# Nanobody variants against a cyanobacterial nucleotidyltransferase family protein

The target was a nucleotidyltransferase family protein from Cyanophyceae.

Target sequence: MTTRSMKPIAKEEVLAQLKALKPELAQRYGVGQIGVFGSVARNEAHEESDIDVVVQMLPDILKRASLKAELEEKFGRDVDVIRYWHGMNQFLKARIDQEAVYA

Starting nanobody, numbered sequentially along the chain: DVQLVESGGGLVQPGGSLRLSCAASESIVRIFSMAWYRQGPGEQRELVAVISRKGEPVYADSVKGRFTISRDNAKNMVYLLMSNLRPEDTAVYYCNRIYRGPWGQGTQVTVSS

Computed backbone of the complex, before any changes:
């Protein structure tokens, strides 16, 4: 079993992998908290589902694109990376506040 | 193991252009996001541009509007078209997946009058 082709969509597995990555992500991208929301957080994800990730980090388009790419390689599927900040879309913020589970 | 061969560097005057190429062993270009990095004298290797698996590029502010990253999945190639080059672009340029080893030898770009 290779780590590059892991396809678990269980919330616990995604969170465990994010927790293991946190020190490197902090160093590379300035990531503070990182978690999942959406279908993975609701235990509704299936094998083809995207992973929705929320992060605390400073705004930086290149670092966020790089983080997205690194996570997609790690999980073997599309990952949406959303930066959490005070002025973000209020419906999205409310959903994240309700649903997110942090590693 | 993945092998990466960068080429296309050289000596150019300010304002000049170069096209860098990256040949990868195996078909990693098709399945991963790819990036160009650079390392100036005495500096750490830094990201310059990323191109997603779907071909969407993102650039560092210092090169935006001057550099273009592209990929050719059929040839397992990544390119960096550099225009309006400046002395601060002088560096060894590397291609790779995101923060993954191993690294190639890189290709030297030197911008001086």

All structures and outcomes below came from a computational model and have not been verified by measurement.

Variant 1. The binder substitutions p.Phe32Asp and p.Ser33Thr, both in CDR1, scored far below the starting design. Phe32 had packed against target Glu73, while Ser33 only grazed target Ala69. The variant could not be placed reliably on the target. An aspartate beside Glu73 might have been repelled, but the two changes were not separated.

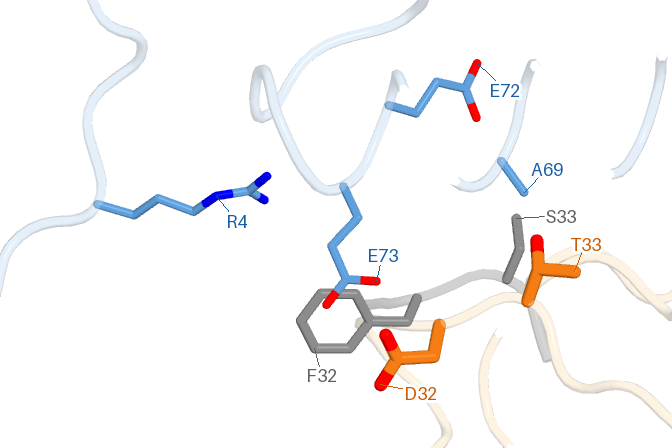
The sites of p.Phe32Asp and p.Ser33Thr near target Ala69, Glu72 and Glu73, with old side chains gray, new ones orange and target residues blue. Each close-up shows one of several predicted models, with close polar atoms joined by dashes; the text goes by what most predictions agree on, which may be fewer bonds.

Variant 2. With p.Phe32Gln in CDR1 and p.Arg97Met in CDR3, predicted affinity fell sharply. Both original residues had engaged Glu73 on a target helix, the ring by packing and the arginine by a salt bridge. Removing ring and charge together probably weakened that anchor, and no dependable complex emerged.

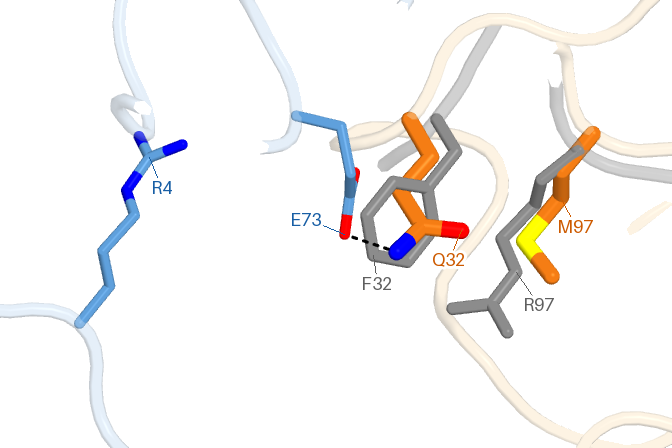
The sites of p.Phe32Gln and p.Arg97Met, with target Arg4 and Glu73.

Variant 3. Combining p.Arg53Ser in CDR2 with p.Arg97Ile was far inferior by the score. Arg53 had lain against target Glu72 and paired with Asp78 in a target loop, while Arg97 had paired with Glu73. Neutral replacements could form neither salt bridge, which may explain why the binder's position became uncertain.

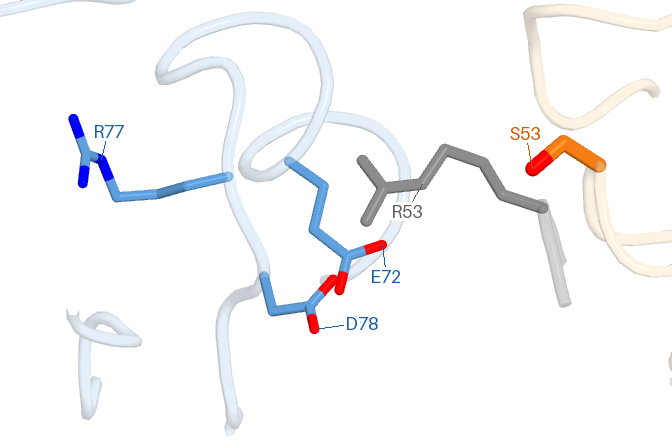
The site of p.Arg53Ser, with target Glu72, Arg77 and Asp78.

Variant 4. For p.Val58Arg in CDR2 with p.Ile98Pro in CDR3, predicted binding was much weaker. Val58 had rested on target Ile61, Leu62 and Ala65, and Ile98 on Ser66, Ala69 and Glu70 of the same helical stretch. The model found no convincing arrangement. A long, charged arginine seemed poorly suited to the nonpolar patch, although proline could also have contributed. The starting design remained the running best.

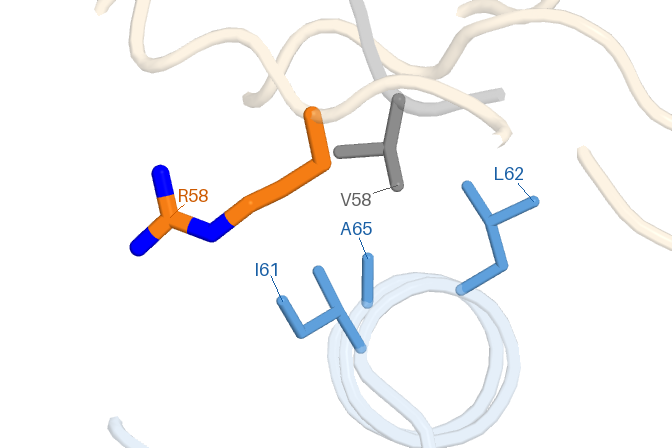
The site of p.Val58Arg, with target Ile61, Leu62 and Ala65.

Variant 5. The pair p.Lys54Arg in CDR2 and p.Tyr99Arg in CDR3 scored above the starting design and became the running best. Arg54 kept the lysine's salt bridge to target Asp78. Tyr99 had packed on target Arg28 and Tyr29, whereas Arg99 merely brushed Glu70, and binder Val50 lost its contact with target Leu62. These contacts did not explain the gain, and neither substitution could be credited alone.

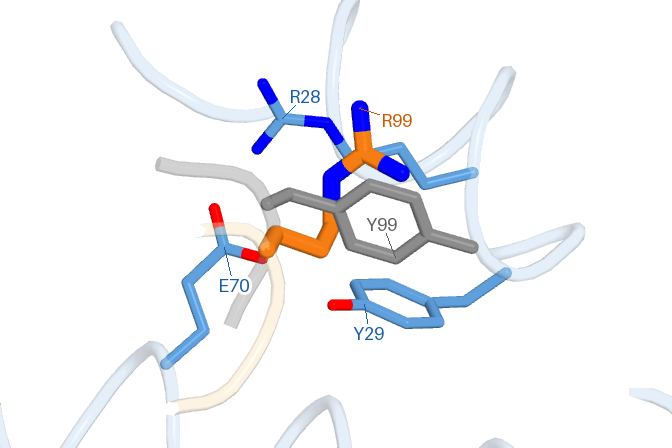
The site of p.Tyr99Arg, with target Arg28, Tyr29 and Glu70.

Variant 6. Predicted affinity fell when p.Ser52Leu in CDR2 and p.Arg99Gly were added to variant 5. Ser52 had hardly reached target Lys68, whereas leucine packed on both Ala65 and Lys68. Gly99 traded a marginal contact with target Glu70 for one with Arg28, and binder Val50 regained target Leu62. The extra packing left the decline unexplained, and the pair was not kept.

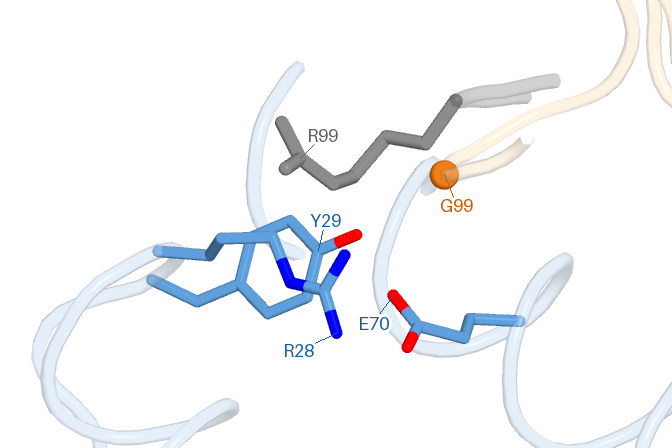
The site of p.Arg99Gly, with target Arg28, Tyr29 and Glu70.

Variant 7. Introducing p.Ile98Pro and p.Arg99Gly into variant 5 was superior by the score, and both were carried forward. Proline packed on target Ser66 and Ala69, as isoleucine had. Where Arg99 had skimmed target Glu70, the Gly99 backbone hydrogen-bonded to Arg28. Binder Val50 gained packing on target Leu62 and Ser66, and binder Arg53 gained a salt bridge to Glu72. A rigid proline beside a flexible glycine may have let CDR3 turn in a way that seated the whole binder better.

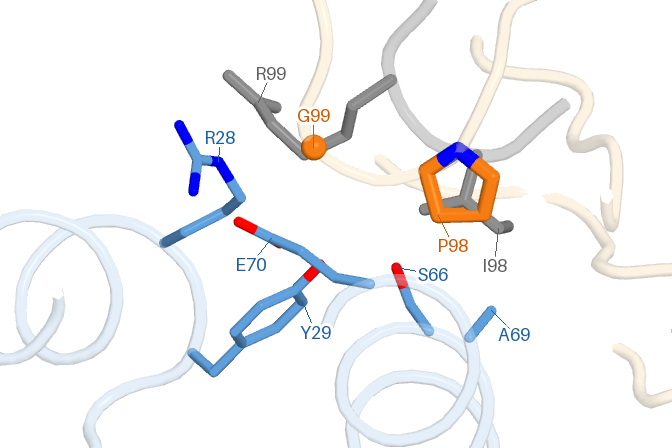
The sites of p.Ile98Pro and p.Arg99Gly, with target Arg28, Tyr29, Ser66, Ala69 and Glu70.

Variant 8. With p.Ser52Leu alone, predicted binding was stronger than for variant 7, making this the running best. Serine had held no stable contact, while leucine packed on target Ala65 and Lys68, presumably using the lysine's hydrocarbon stem. Binder Ser33 also settled against target Ala69. This sequence differed from variant 6 only in having proline at 98, so the proline made the difference between them.

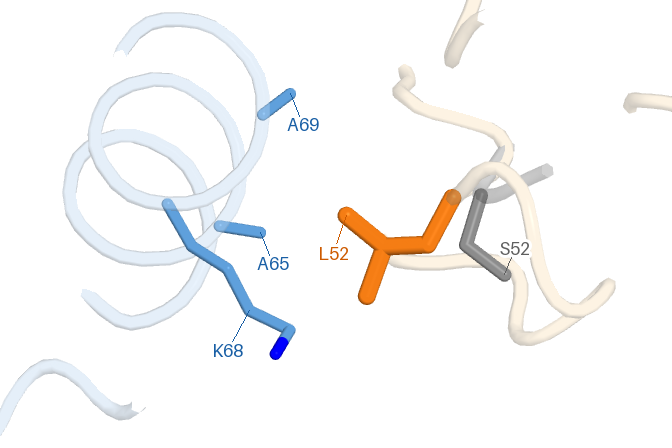
The site of p.Ser52Leu, with target Ala65, Lys68 and Ala69.

Variant 9. Together, p.Ser33Leu and p.Pro98Asn scored far below the running best. Ser33 and Pro98 had both packed on target Ala69, with the proline also covering Ser66. No trustworthy complex was obtained. Leucine may have crowded the helix, or asparagine may have failed to hold the loop's shape.

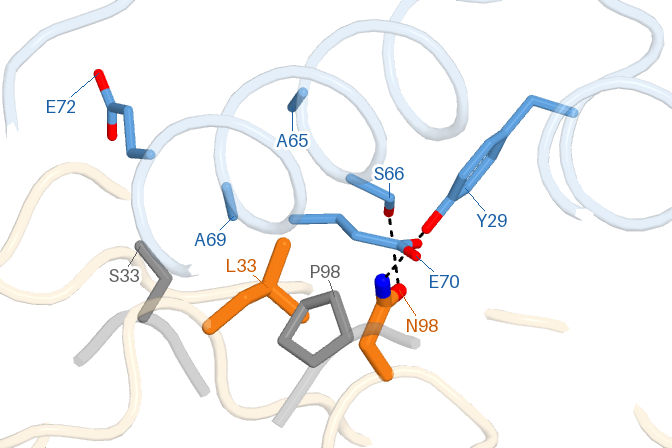
The sites of p.Ser33Leu and p.Pro98Asn, with target Ala65, Ser66, Ala69 and Glu70.

Variant 10. The single substitution p.Pro98Val made predicted affinity fall steeply. Valine kept the proline's contacts with target Ser66 and Ala69 and added Glu70, while binder Val50 lost Ser66. Since local packing survived, proline's advantage probably lay in its constraint on the backbone.

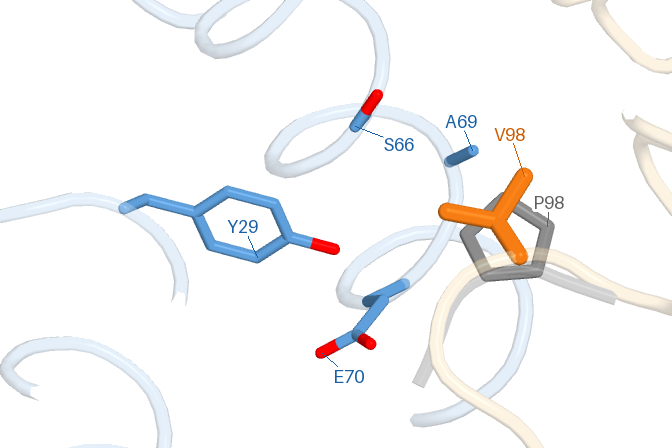
The site of p.Pro98Val, with target Tyr29, Ser66, Ala69 and Glu70.

Variant 11. On its own, p.Arg53Glu was far inferior to the running best by the score. Arg53 had formed salt bridges with target Glu72 and Asp78, and without it the model could not settle on a binding position. Reversing the charge likely turned attraction into repulsion, consistent with variant 3, which also lacked this arginine.

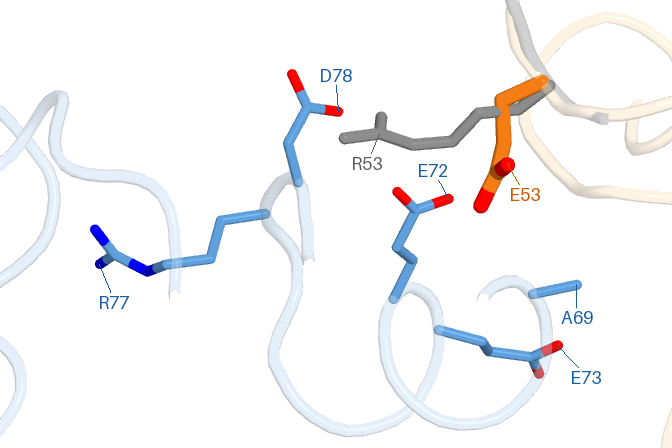
The p.Arg53Glu variant laid onto the earlier design's pose, with target Glu72, Glu73, Arg77 and Asp78.

Variant 12. Predicted binding was much weaker with p.Val58Gly. Glycine had no side chain to replace the valine's packing on target Ile61, Leu62 and Ala65, and the complex became poorly defined. Alongside variant 4, this suggested that the patch needed a nonpolar partner.

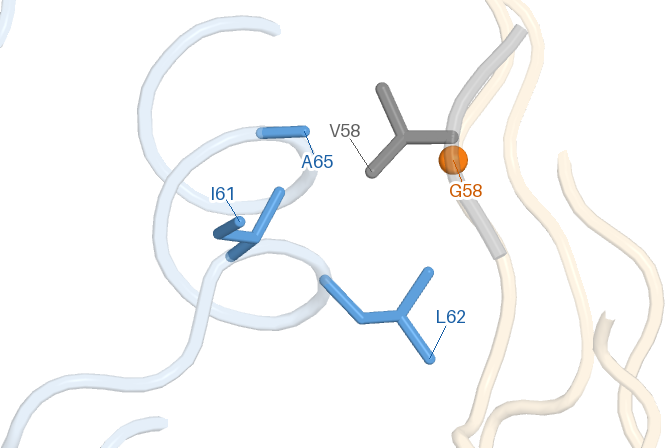
The site of p.Val58Gly, with target Ile61, Leu62 and Ala65.

Variant 13. The CDR2 pair p.Leu52Arg and p.Arg54Leu scored well below the running best, a large loss. Leu52 had packed on target Ala65 and Lys68, and Arg54 had paired with Asp78. No reliable placement was found. The swap would have put a positive charge near the lysine and a hydrocarbon near the aspartate, and either mismatch could have been responsible.

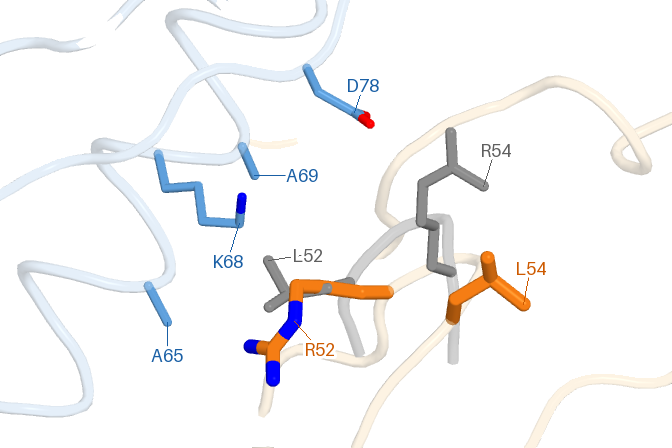
The sites of p.Leu52Arg and p.Arg54Leu, with target Ala65, Lys68 and Asp78.

Variant 14. Under p.Ser33Asn and p.Leu52Thr, predicted affinity fell heavily. The original residues had covered target Ala69, Ala65 and Lys68, and the variant's orientation was unresolved. Threonine probably offered less packing than leucine, but serine had been tolerated at 52, so crowding by Asn33 was also plausible.

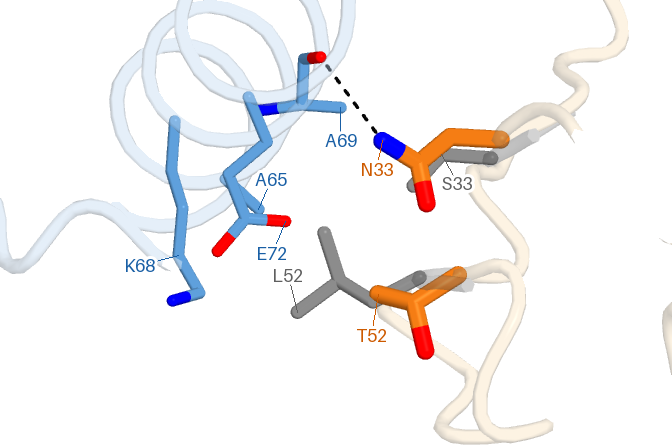
The sites of p.Ser33Asn and p.Leu52Thr, with target Ala65, Lys68 and Ala69.

Variant 15. With p.Arg54His in CDR2 and p.Arg100Asn in CDR3, the design scored about level with the running best, which was retained. Both salt bridges became hydrogen bonds, His54 to target Asp78 and Asn100 to target Glu73. Polar partners apparently sufficed, perhaps because binder Arg53 and Arg97 still supplied positive charge nearby.

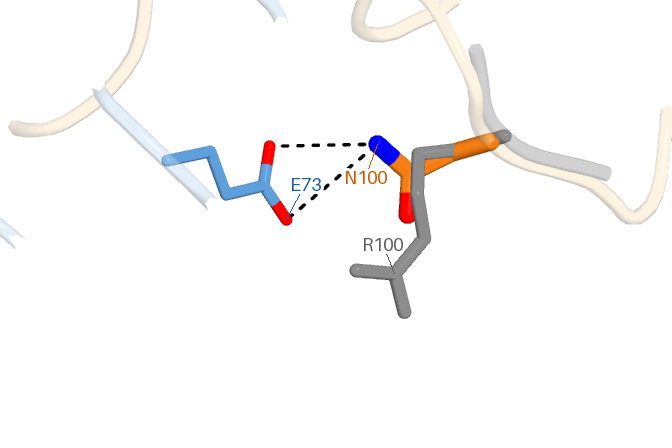
The site of p.Arg100Asn, with target Glu73.

Variant 16. The CDR3 substitutions p.Arg97Lys and p.Pro98Asp left predicted binding far weaker. Arg97 had both packed and paired with target Glu73, and Pro98 had rested on Ser66 and Ala69. The model gave no credible complex. Lysine preserved the charge, but aspartate removed the ring and would have brought an acid near target Glu70, so lysine's own effect remained unknown.

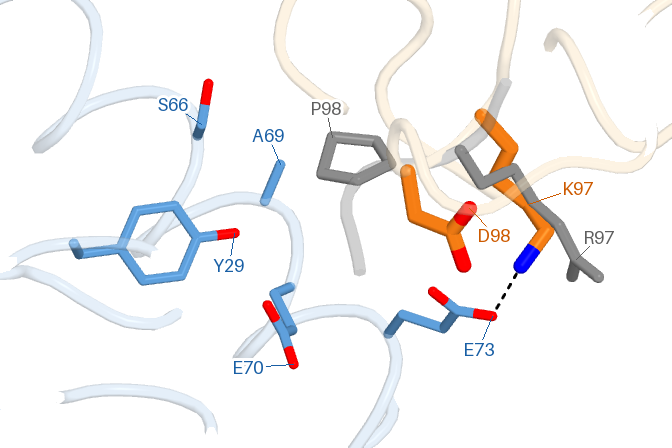
The sites of p.Arg97Lys and p.Pro98Asp, with target Ser66, Ala69, Glu70 and Glu73.

Variant 17. By the score, p.Phe32Trp with p.Pro98Gly was greatly inferior to the running best. Tryptophan extended the phenylalanine's packing from target Glu73 to Glu72 and Gly76, and binder Arg53 gained packing on Glu72. Gly98, however, gave up target Ser66 and Ala69 for faint contacts with Tyr29 and Glu70, and binder Val50 lost Ser66. Loss of the proline was a likely cause, given variant 10, though tryptophan was never tested alone.

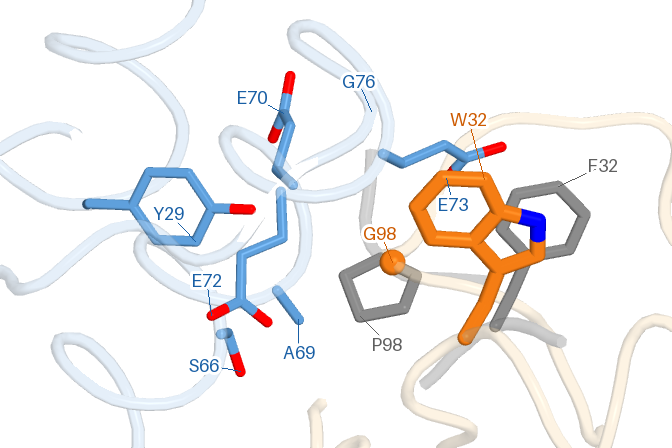
The sites of p.Phe32Trp and p.Pro98Gly, with target Ser66, Ala69, Glu72, Glu73 and Gly76.

The best design overall was variant 8, carrying p.Ser52Leu, p.Lys54Arg, p.Ile98Pro and p.Tyr99Gly relative to the start. It scored far above the starting nanobody, and its interface was modelled with confidence.

Final sequence: DVQLVESGGGLVQPGGSLRLSCAASESIVRIFSMAWYRQGPGEQRELVAVILRRGEPVYADSVKGRFTISRDNAKNMVYLLMSNLRPEDTAVYYCNRPGRGPWGQGTQVTVSS

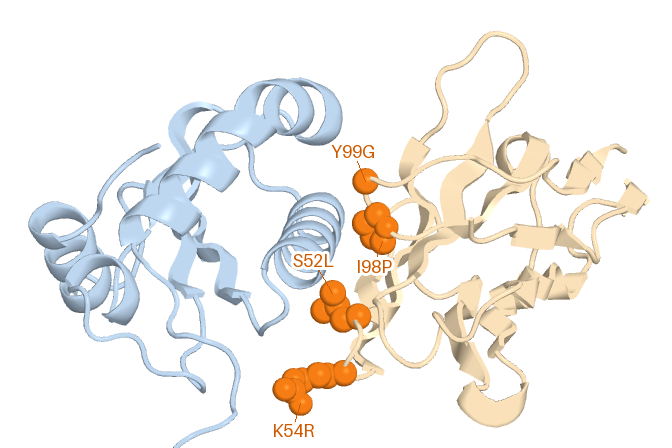
The final complex, with the target pale blue, the binder pale orange and the side chains that differ from the start as orange spheres.

Against this target, the predictions favored nonpolar cover for the helical surface from Ile61 to Ala69. Binder Val58, Val50 and framework Leu47 converged on target Leu62, and binder Leu52 covered Ala65 and Lys68. Proline at 98, next to Gly99, suited target Ser66 and Ala69, with the small binder Ser33 alongside.

For the target's acidic Glu72, Glu73 and Asp78, the predictions favored arginine at binder position 53 and, with less direct evidence, Arg97 and the Phe32 ring against Glu73. Positions 54 and 100 accepted either arginines or the hydrogen-bonding pair of histidine and asparagine.

The changes to avoid were an acid at 53, loss of the side chain at 58 and replacement of Pro98 once it was in place. Added contacts alone did not guarantee stronger predicted binding, and a substitution's value could depend on the residues elsewhere in the binder.